The target, a YolD-like protein from Secundilactobacillus: MKNMLENAELTAIEAYQNNQVIEVDYQENAVTAKLTGLVNFVSDHDYFYLTRHGKVTQIHFQDVLNIDILHKKWWQLQLQTV

The starting antibody Fv, numbered sequentially along each chain: VH: QVKLVESGGGVVQPGRSLRLSCEASGFTVSNSPMHWVRQAPGKGLEWVAVIFGFENNKYYADSVKGRFTISRDNSKNTVFMQMDSLRAEDTAVYYCHREPPYGSPIKSYWGQGTLVTVSS VL: DIQMTQSPSTLSASVGDRVTITCRASQSVYKYLAWYQQKAGKAPKLLIYKASTLQSGVPSRFSGSGSETDFTLTISSLQPDDVATYYCQQDSSIRITFGQGTKVEIK

Computed backbone of the complex, before any changes:
Amino acid sequence: MKNMLENAELTAIEAYQNNQVIEVDYQENAVTAKLTGLVNFVSDHDYFYLTRHGKVTQIHFQDVLNIDILHKKWWQLQLQTV
Amino acid sequence: QVKLVESGGGVVQPGRSLRLSCEASGFTVSNSPMHWVRQAPGKGLEWVAVIFGFENNKYYADSVKGRFTISRDNSKNTVFMQMDSLRAEDTAVYYCHREPPYGSPIKSYWGQGTLVTVSS
Amino acid sequence: DIQMTQSPSTLSASVGDRVTITCRASQSVYKYLAWYQQKAGKAPKLLIYKASTLQSGVPSRFSGSGSETDFTLTISSLQPDDVATYYCQQDSSIRITFGQGTKVEIK
């Protein structure tokens, strides 16, 4: 069985390699945040970058509470011309 | 073997422009966030800018915002920094820096730097 | 931006001495902190990342500790090859920041 940290790493790498959209629940200080986007890069320093609507967010794997691959393509999230 | 080679530095008067280049080899430059970091003579390291691969997202230090532009040409595997309205305080060695991707055996990548001197 | 403050600014010690350098962040960076060594005329070289993980090929006399806001780089037995300036760097943010540096000299 894999722990949450290892599962988050494998999910982010899979989504990055397959250009899949993810939804991430993560702890930011004392607040839970939720973000949907595309994995832009997975660092060897235990974080990844998630991009959404031209904004990049750095998320550290240890802060991930939940991560899911969504069944939609990046362009489906973009309702306007890119 | 991963290499980063900066070029384009020189001596210019205040108010003029320079364009720096960082040519990468051994990896595809669009697959990693790429940074410019500068160091004024006798001073510490100062982050300047980053460009991301997807969507070309760009972020700048407040000290250079509006004057410097980071960009990338994937066909040349090269990152650029256009520096406009140069000031004396921009005098520094400018380094190109690559973030290490997951699974990389090397955890930090820096070029040798290129010197920019802004003087009247 | 997260400010990183190093102490001391300059340190002079004898070969074989134990050397410690401290770095304080203006807000928690958890353990997302790196230490770099820079010798005159050269690019920075990574020594330690994630506060305490030693980069491959770095001598074991180097070690790092700390979390949150307070971090320490230790050289257990100073060698002539260790004459350099040392920088801490946080990567808890896209806008990375560096300490002002600590110059280490042999007395």
């Amino acid at each position: 069985m894999k722990n949450m940290l290892e599962n988050a790493e494998l999910t982010a790498i899979e989504a990055y390699q397959n250009n899949q959209v993810i939804e991430v629940d993560y702890q930011e200080n004392a607040v839970t945040a939720k973000l949907t986007g595309l994995v832009n890069f997975v660092s060897d320093h235990d974080y990844f970058y998630l991009t959404r609507h031209g904004k990049v967010t750095q998320i550290h794997f240890q802060d991930v509470l939940n991560i899911d691959i969504l069944h939609k393509k990046w362009w489906q999230l973009q309702l306007q011309t890119v | 073997q991963v290499k980063l080679v900066e070029s384009g530095g020189g001596v210019v008067q205040p108010g003029r422009s320079l364009r720096l280049s960082c040519e990468a080899s051994g990896f595809t430059v669009s697959n990693s966030p790429m940074h410019w970091v500068r160091q004024a003579p006798g001073k510490g390291l100062e982050w300047v800018a980053v460009i991301f691969g997807f969507e070309n997202n760009k972020y700048y230090a407040d000290s250079v915002k509006g004057r410097f532009t980071i960009s990338r040409d994937n066909s040349k595997n090269t990152v650029f920094m256009q520096m406009d309205s140069l000031r004396a305080e921009d005098t520094a060695v400018y380094y190109c820096h690559r973030e290490p991707p997951y699974g990389s055996p090397i955890k930090s990548y820096w070029g040798q730097g290129t010197l920019v001197t802004v003087s009247s | 931006d997260i400010q990183m403050t190093q102490s001391p600014s300059t340190l002079s010690a004898s070969v074989g001495d134990r050397v410690t350098i401290t770095c304080r962040a203006s807000q928690s960076v958890y353990k997302y902190l790196a230490w770099y060594q820079q010798k005159a005329g050269k690019a920075p070289k990574l020594l330690i990342y994630k506060a305490s993980t030693l980069q491959s090929g770095v001598p074991s006399r180097f070690s790092g500790s700390g979390s949150e806001t307070d971090f320490t780089l230790t050289i257990s037995s100073l060698q002539p090859d260790d004459v350099a300036t040392y920088y801490c760097q946080q990567d808890s943010s896209i806008r990375i920041t560096f300490g002002q540096g600590t110059k280490v000299e042999i007395k």

The site centred on target strands carrying F41, Y47, Y49 and V56, and an adjoining loop bearing D44 and H45. Heavy-chain CDR-H2 lay over the V56 side, CDR-H3 ran alongside target V42 and D44, and the light chain approached target D46, Q58 and H60. All structures and binding outcomes here were computed, and none was measured experimentally. Each design was compared with the baseline, the best design up to that point.

## Design 1

Heavy-chain F52→G gave a far worse predicted binder. The CDR-H2 phenylalanine had rested against target N40, Y49 and V56, and without it no reliable pose emerged. Glycine probably left that surface uncovered and loosened the loop.

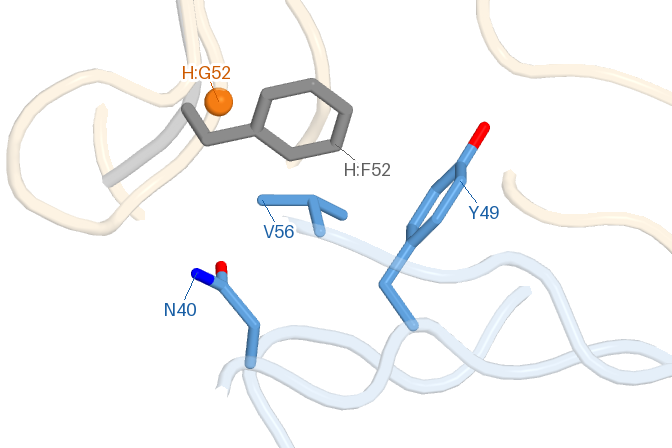
Heavy-chain F52→G laid onto the baseline pose near target N40, Y49 and V56, with the old side chain gray, the new orange and target residues blue. Only one of the repeated predictions is pictured each time, with dashes for its possible hydrogen bonds; the text goes by what most predictions agree on, which may be fewer bonds.

## Design 2

With heavy-chain E99→V/light-chain Y32→N, the complex was predicted to form far less readily. Heavy-chain E99 had hydrogen-bonded to target Y47 and Y49, which valine cannot do, while light-chain Y32 had leaned on target H60. The variant could not be placed with confidence, and either mutation might have been responsible.

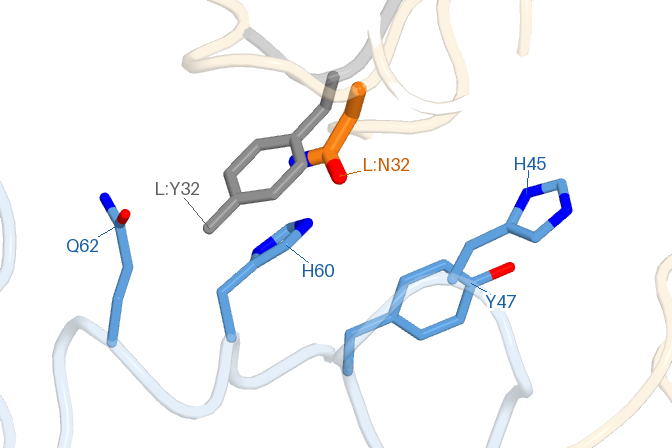
Light-chain Y32→N laid onto the baseline pose near target H45, Y47, H60 and Q62.

## Design 3

Heavy-chain G53→K stabilized the modelled complex and became the baseline. Glycine had only grazed target N40, whereas lysine packed against it. Heavy-chain F54 lost its backbone hydrogen bond to that residue, and both it and heavy-chain E55 left target W74. The new packing may have outweighed these losses, though the contacts alone did not settle it.

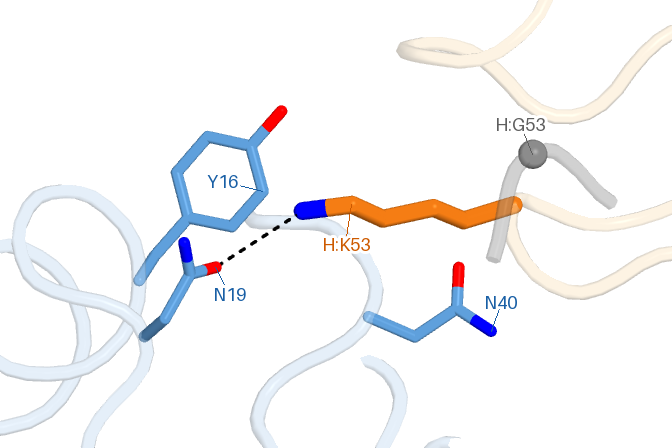
Heavy-chain G53→K beside target Y16, N19 and N40.

## Design 4

Against the baseline, heavy-chain P101→Y/Y102→N greatly diminished predicted binding. In CDR-H3, the proline had sat on target F41, and the tyrosine had packed on target I13 and V42 while pairing backbones with V42. No dependable pose remained. Losing proline's rigidity could have disturbed that pairing, but the mutations were not separated.

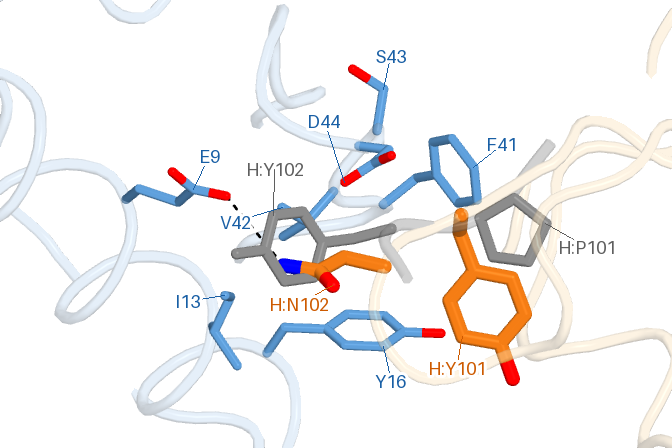
Heavy-chain P101→Y/Y102→N near target I13, F41 and V42.

## Design 5

The heavy-chain F52→M variant was predicted to bind much more weakly. Methionine reached the same target residues, N40, Y49 and V56, but heavy-chain E99 lost its packing on target Y49, and light-chain I94 its packing on target V56. New contacts elsewhere did not compensate. I suspect a flat, rigid ring organized this patch better than a flexible chain could.

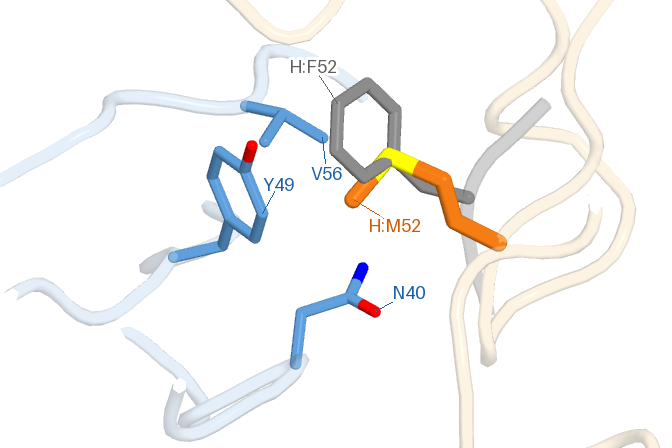
Heavy-chain F52→M against target N40, Y49 and V56.

## Design 6

For heavy-chain F52→I/N56→S, predicted affinity fell sharply. The ring over target N40, Y49 and V56 was gone, as was the asparagine that had touched target V82, and the pose became uncertain. This fitted a need for an aromatic at heavy-chain 52, although the serine could also have contributed.

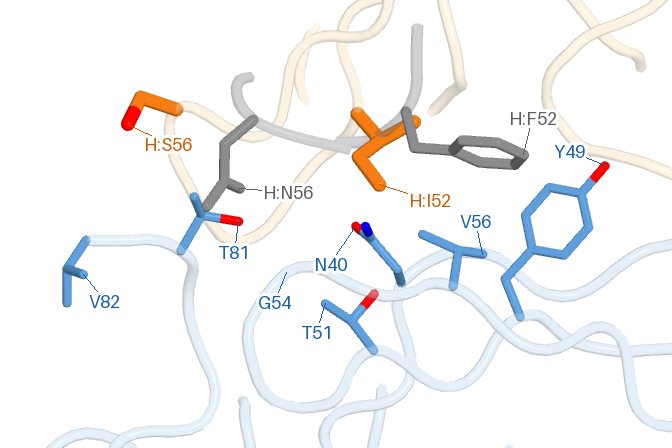
Heavy-chain F52→I/N56→S near target N40, Y49, V56 and V82.

## Design 7

Heavy-chain Y102→K made a better predicted binder and was carried forward. Lysine gave up tyrosine's packing on target I13 but preserved the backbone pairing with V42, lay against V42 and D44, and formed salt bridges to E9 and D46. A long, positive side chain apparently suited these acidic surroundings.

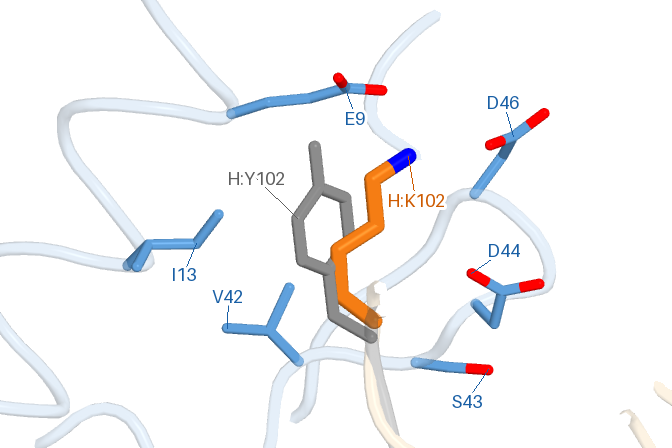
Heavy-chain Y102→K among target E9, I13, V42, D44 and D46.

## Design 8

The complex was expected to form less readily after heavy-chain K102→L/light-chain K50→R. Leucine kept the backbone pairing and reached target I13, but could not bridge to target E9 or D46. The light-chain arginine, although still positive, lost the salt bridge to target D46 and only skimmed it and H45. Lost charge pairing at either position could explain the decline.

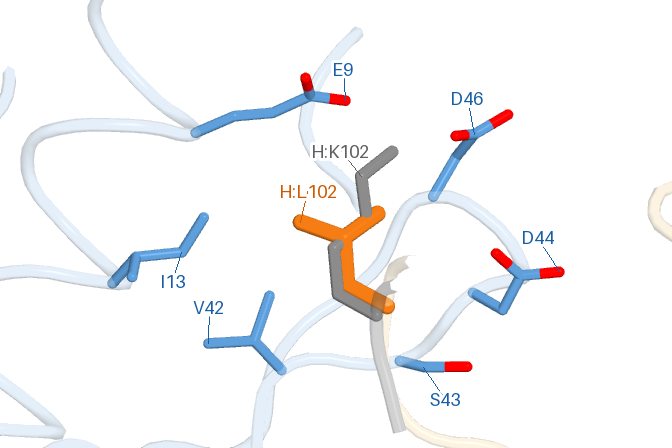
Heavy-chain K102→L among target E9, I13, V42 and D46.

## Design 9

Heavy-chain F52→I/N57→F strongly destabilized the modelled complex, leaving no trustworthy pose. Besides removing the ring at 52, it replaced an asparagine that had hydrogen-bonded to target T51 and the G54 backbone. Phenylalanine's side chain can make neither bond, and an aromatic at this nearby position evidently offered no rescue.

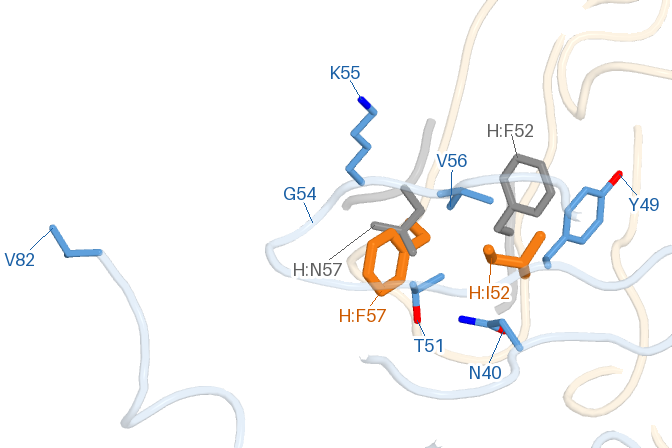
Heavy-chain F52→I/N57→F near target Y49, T51, G54 and V56.

## Design 10

Heavy-chain G103→E/light-chain D91→F reduced predicted binding. The glycine's backbone hydrogen bond to target D44 disappeared, and glutamate brought negative charge to an already acidic region. In CDR-L3, phenylalanine packed on target H45, Y47 and H60 but sacrificed aspartate's hydrogen bond to H45. The extra packing seemingly did not repay the polar losses.

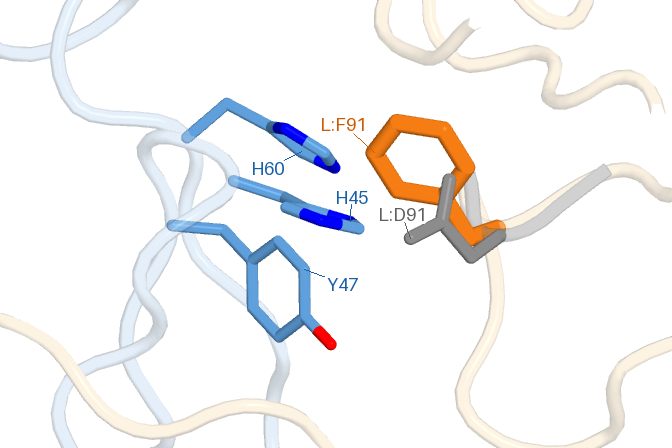
Light-chain D91→F against target H45, Y47 and H60.

## Design 11

The heavy-chain N57→S/G103→R variant bound far more weakly in the prediction. Serine still hydrogen-bonded to the target G54 backbone but fell short of T51 and V56. Arginine touched target I13 and, like glutamate before it, lost the backbone bond to D44. That bond may depend on glycine's size or flexibility, though position 103 was never changed alone.

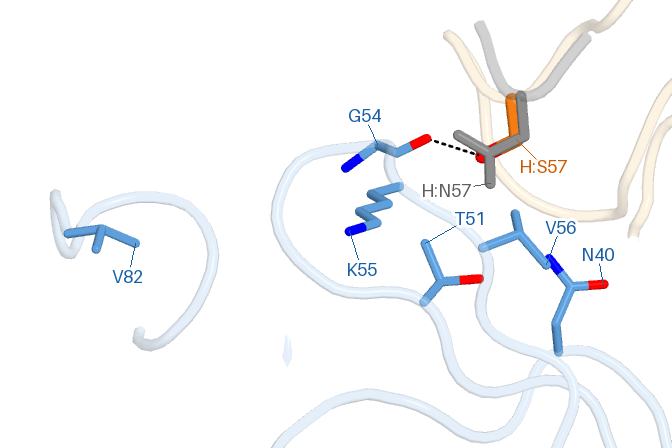
Heavy-chain N57→S near target T51, G54 and V56.

## Design 12

With light-chain Y30→R/Y32→T, predicted affinity rose, and both mutations entered the baseline. In CDR-L1, Y30 had scarcely reached target Q62, whereas arginine packed on and hydrogen-bonded to target H60 and formed a salt bridge with D63. Threonine retained the packing on target H60 and added Y47. The new charge pair was an attractive explanation, but the credit could not be divided.

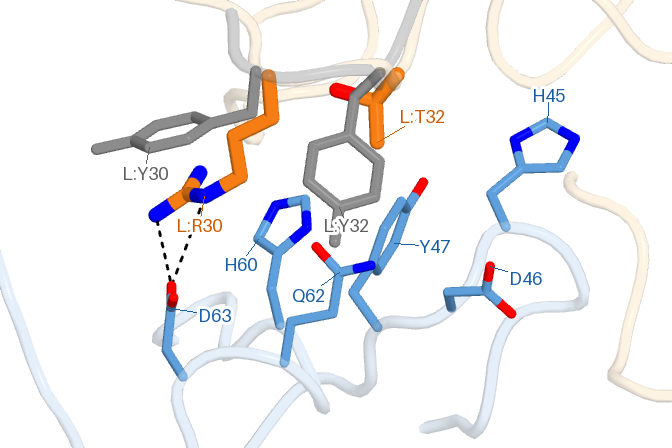
Light-chain Y30→R/Y32→T beside target Y47, H60, Q62 and D63.

## Design 13

Heavy-chain S32→F/light-chain S93→T yielded a worse predicted binder. The CDR-H1 phenylalanine packed on target F41, which serine had only brushed, and the light-chain threonine gained a backbone hydrogen bond to target Q58. These added contacts did not explain the decline.

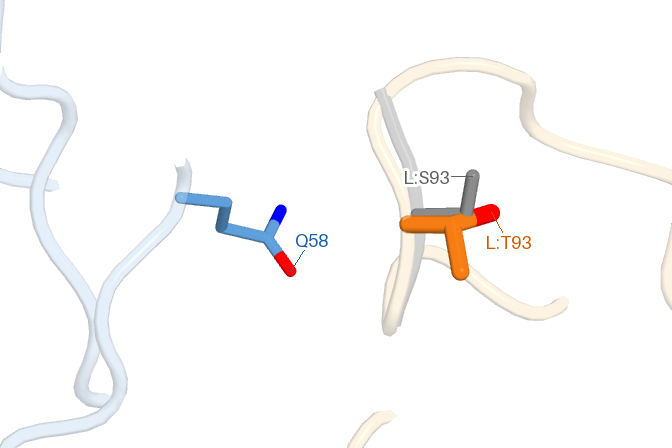
Light-chain S93→T beside target Q58.

## Design 14

With light-chain S93→T alone, the complex was predicted to form about as readily, so the baseline stood. The backbone hydrogen bond to target Q58 reappeared without evident benefit. This pointed to heavy-chain S32→F as the liability in the preceding design, perhaps through crowding around target F41.

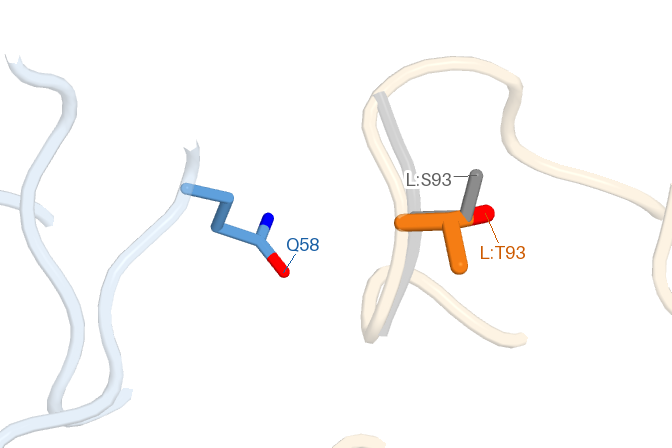
Light-chain S93→T, as a single mutation, beside target Q58.

## Design 15

Light-chain T32→I/S92→A destabilized the predicted complex. Isoleucine kept target Y47 but exchanged H60 for H45, and light-chain R30 lost its hydrogen bond to target H60. Alanine, like serine, made only glancing contact with target Q58 and H60. A weakened hold on that histidine was the likeliest cause, though neither mutation was isolated.

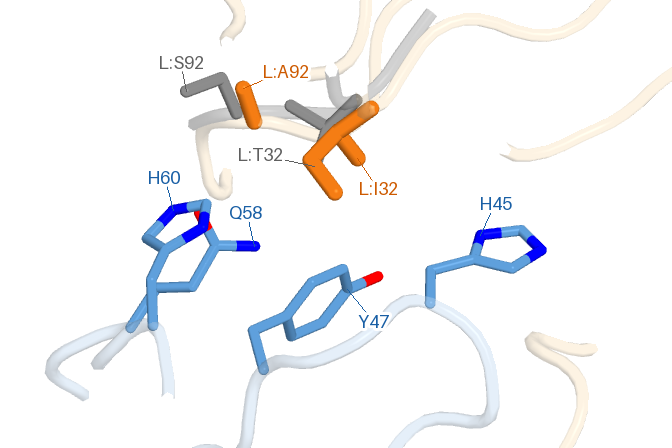
Light-chain T32→I/S92→A near target H45, Y47, Q58 and H60.

## The resulting design and its site

The best was design 12, combining heavy-chain G53→K/Y102→K with light-chain Y30→R/Y32→T: VH: QVKLVESGGGVVQPGRSLRLSCEASGFTVSNSPMHWVRQAPGKGLEWVAVIFKFENNKYYADSVKGRFTISRDNSKNTVFMQMDSLRAEDTAVYYCHREPPKGSPIKSYWGQGTLVTVSS VL: DIQMTQSPSTLSASVGDRVTITCRASQSVRKTLAWYQQKAGKAPKLLIYKASTLQSGVPSRFSGSGSETDFTLTISSLQPDDVATYYCQQDSSIRITFGQGTKVEIK

It was predicted to bind far better than the starting antibody, with a confidently modelled interface.

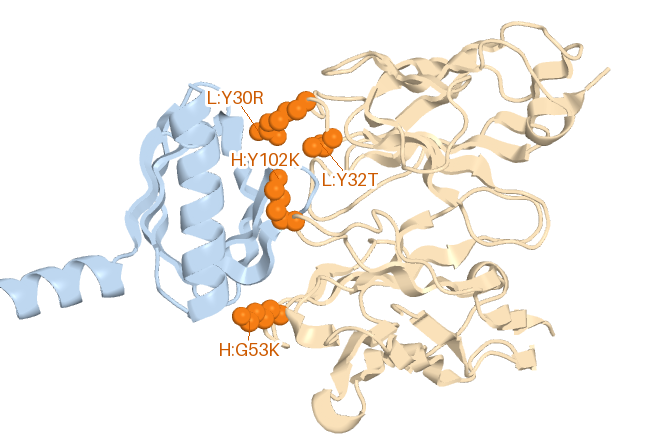
The whole final complex, with the target pale blue, the binder pale orange and side chains differing from the start as orange spheres.

The predictions favored an aromatic core flanked by positive charge. Phenylalanine at heavy-chain 52 covered target N40, Y49 and V56, and every design replacing it fared far worse. Beside it, lysine at heavy-chain 53 was preferred to glycine, reaching target Y16, N19 and N40 in the final model. Target acids were met by lysine at heavy-chain 102 for E9, heavy-chain K107 for D44, light-chain K50 for D46, and arginine at light-chain 30 for D63.

On evidence from paired mutations, the predictions also favored keeping heavy-chain N57, heavy-chain E99 and light-chain D91 as hydrogen-bonding partners, heavy-chain P101 and G103 where CDR-H3 followed the target backbone, and threonine at light-chain 32 against target Y47 and H60. They argued against bulk at heavy-chain 32 or 103, and against trading hydrogen bonds or salt bridges for extra hydrophobic contact.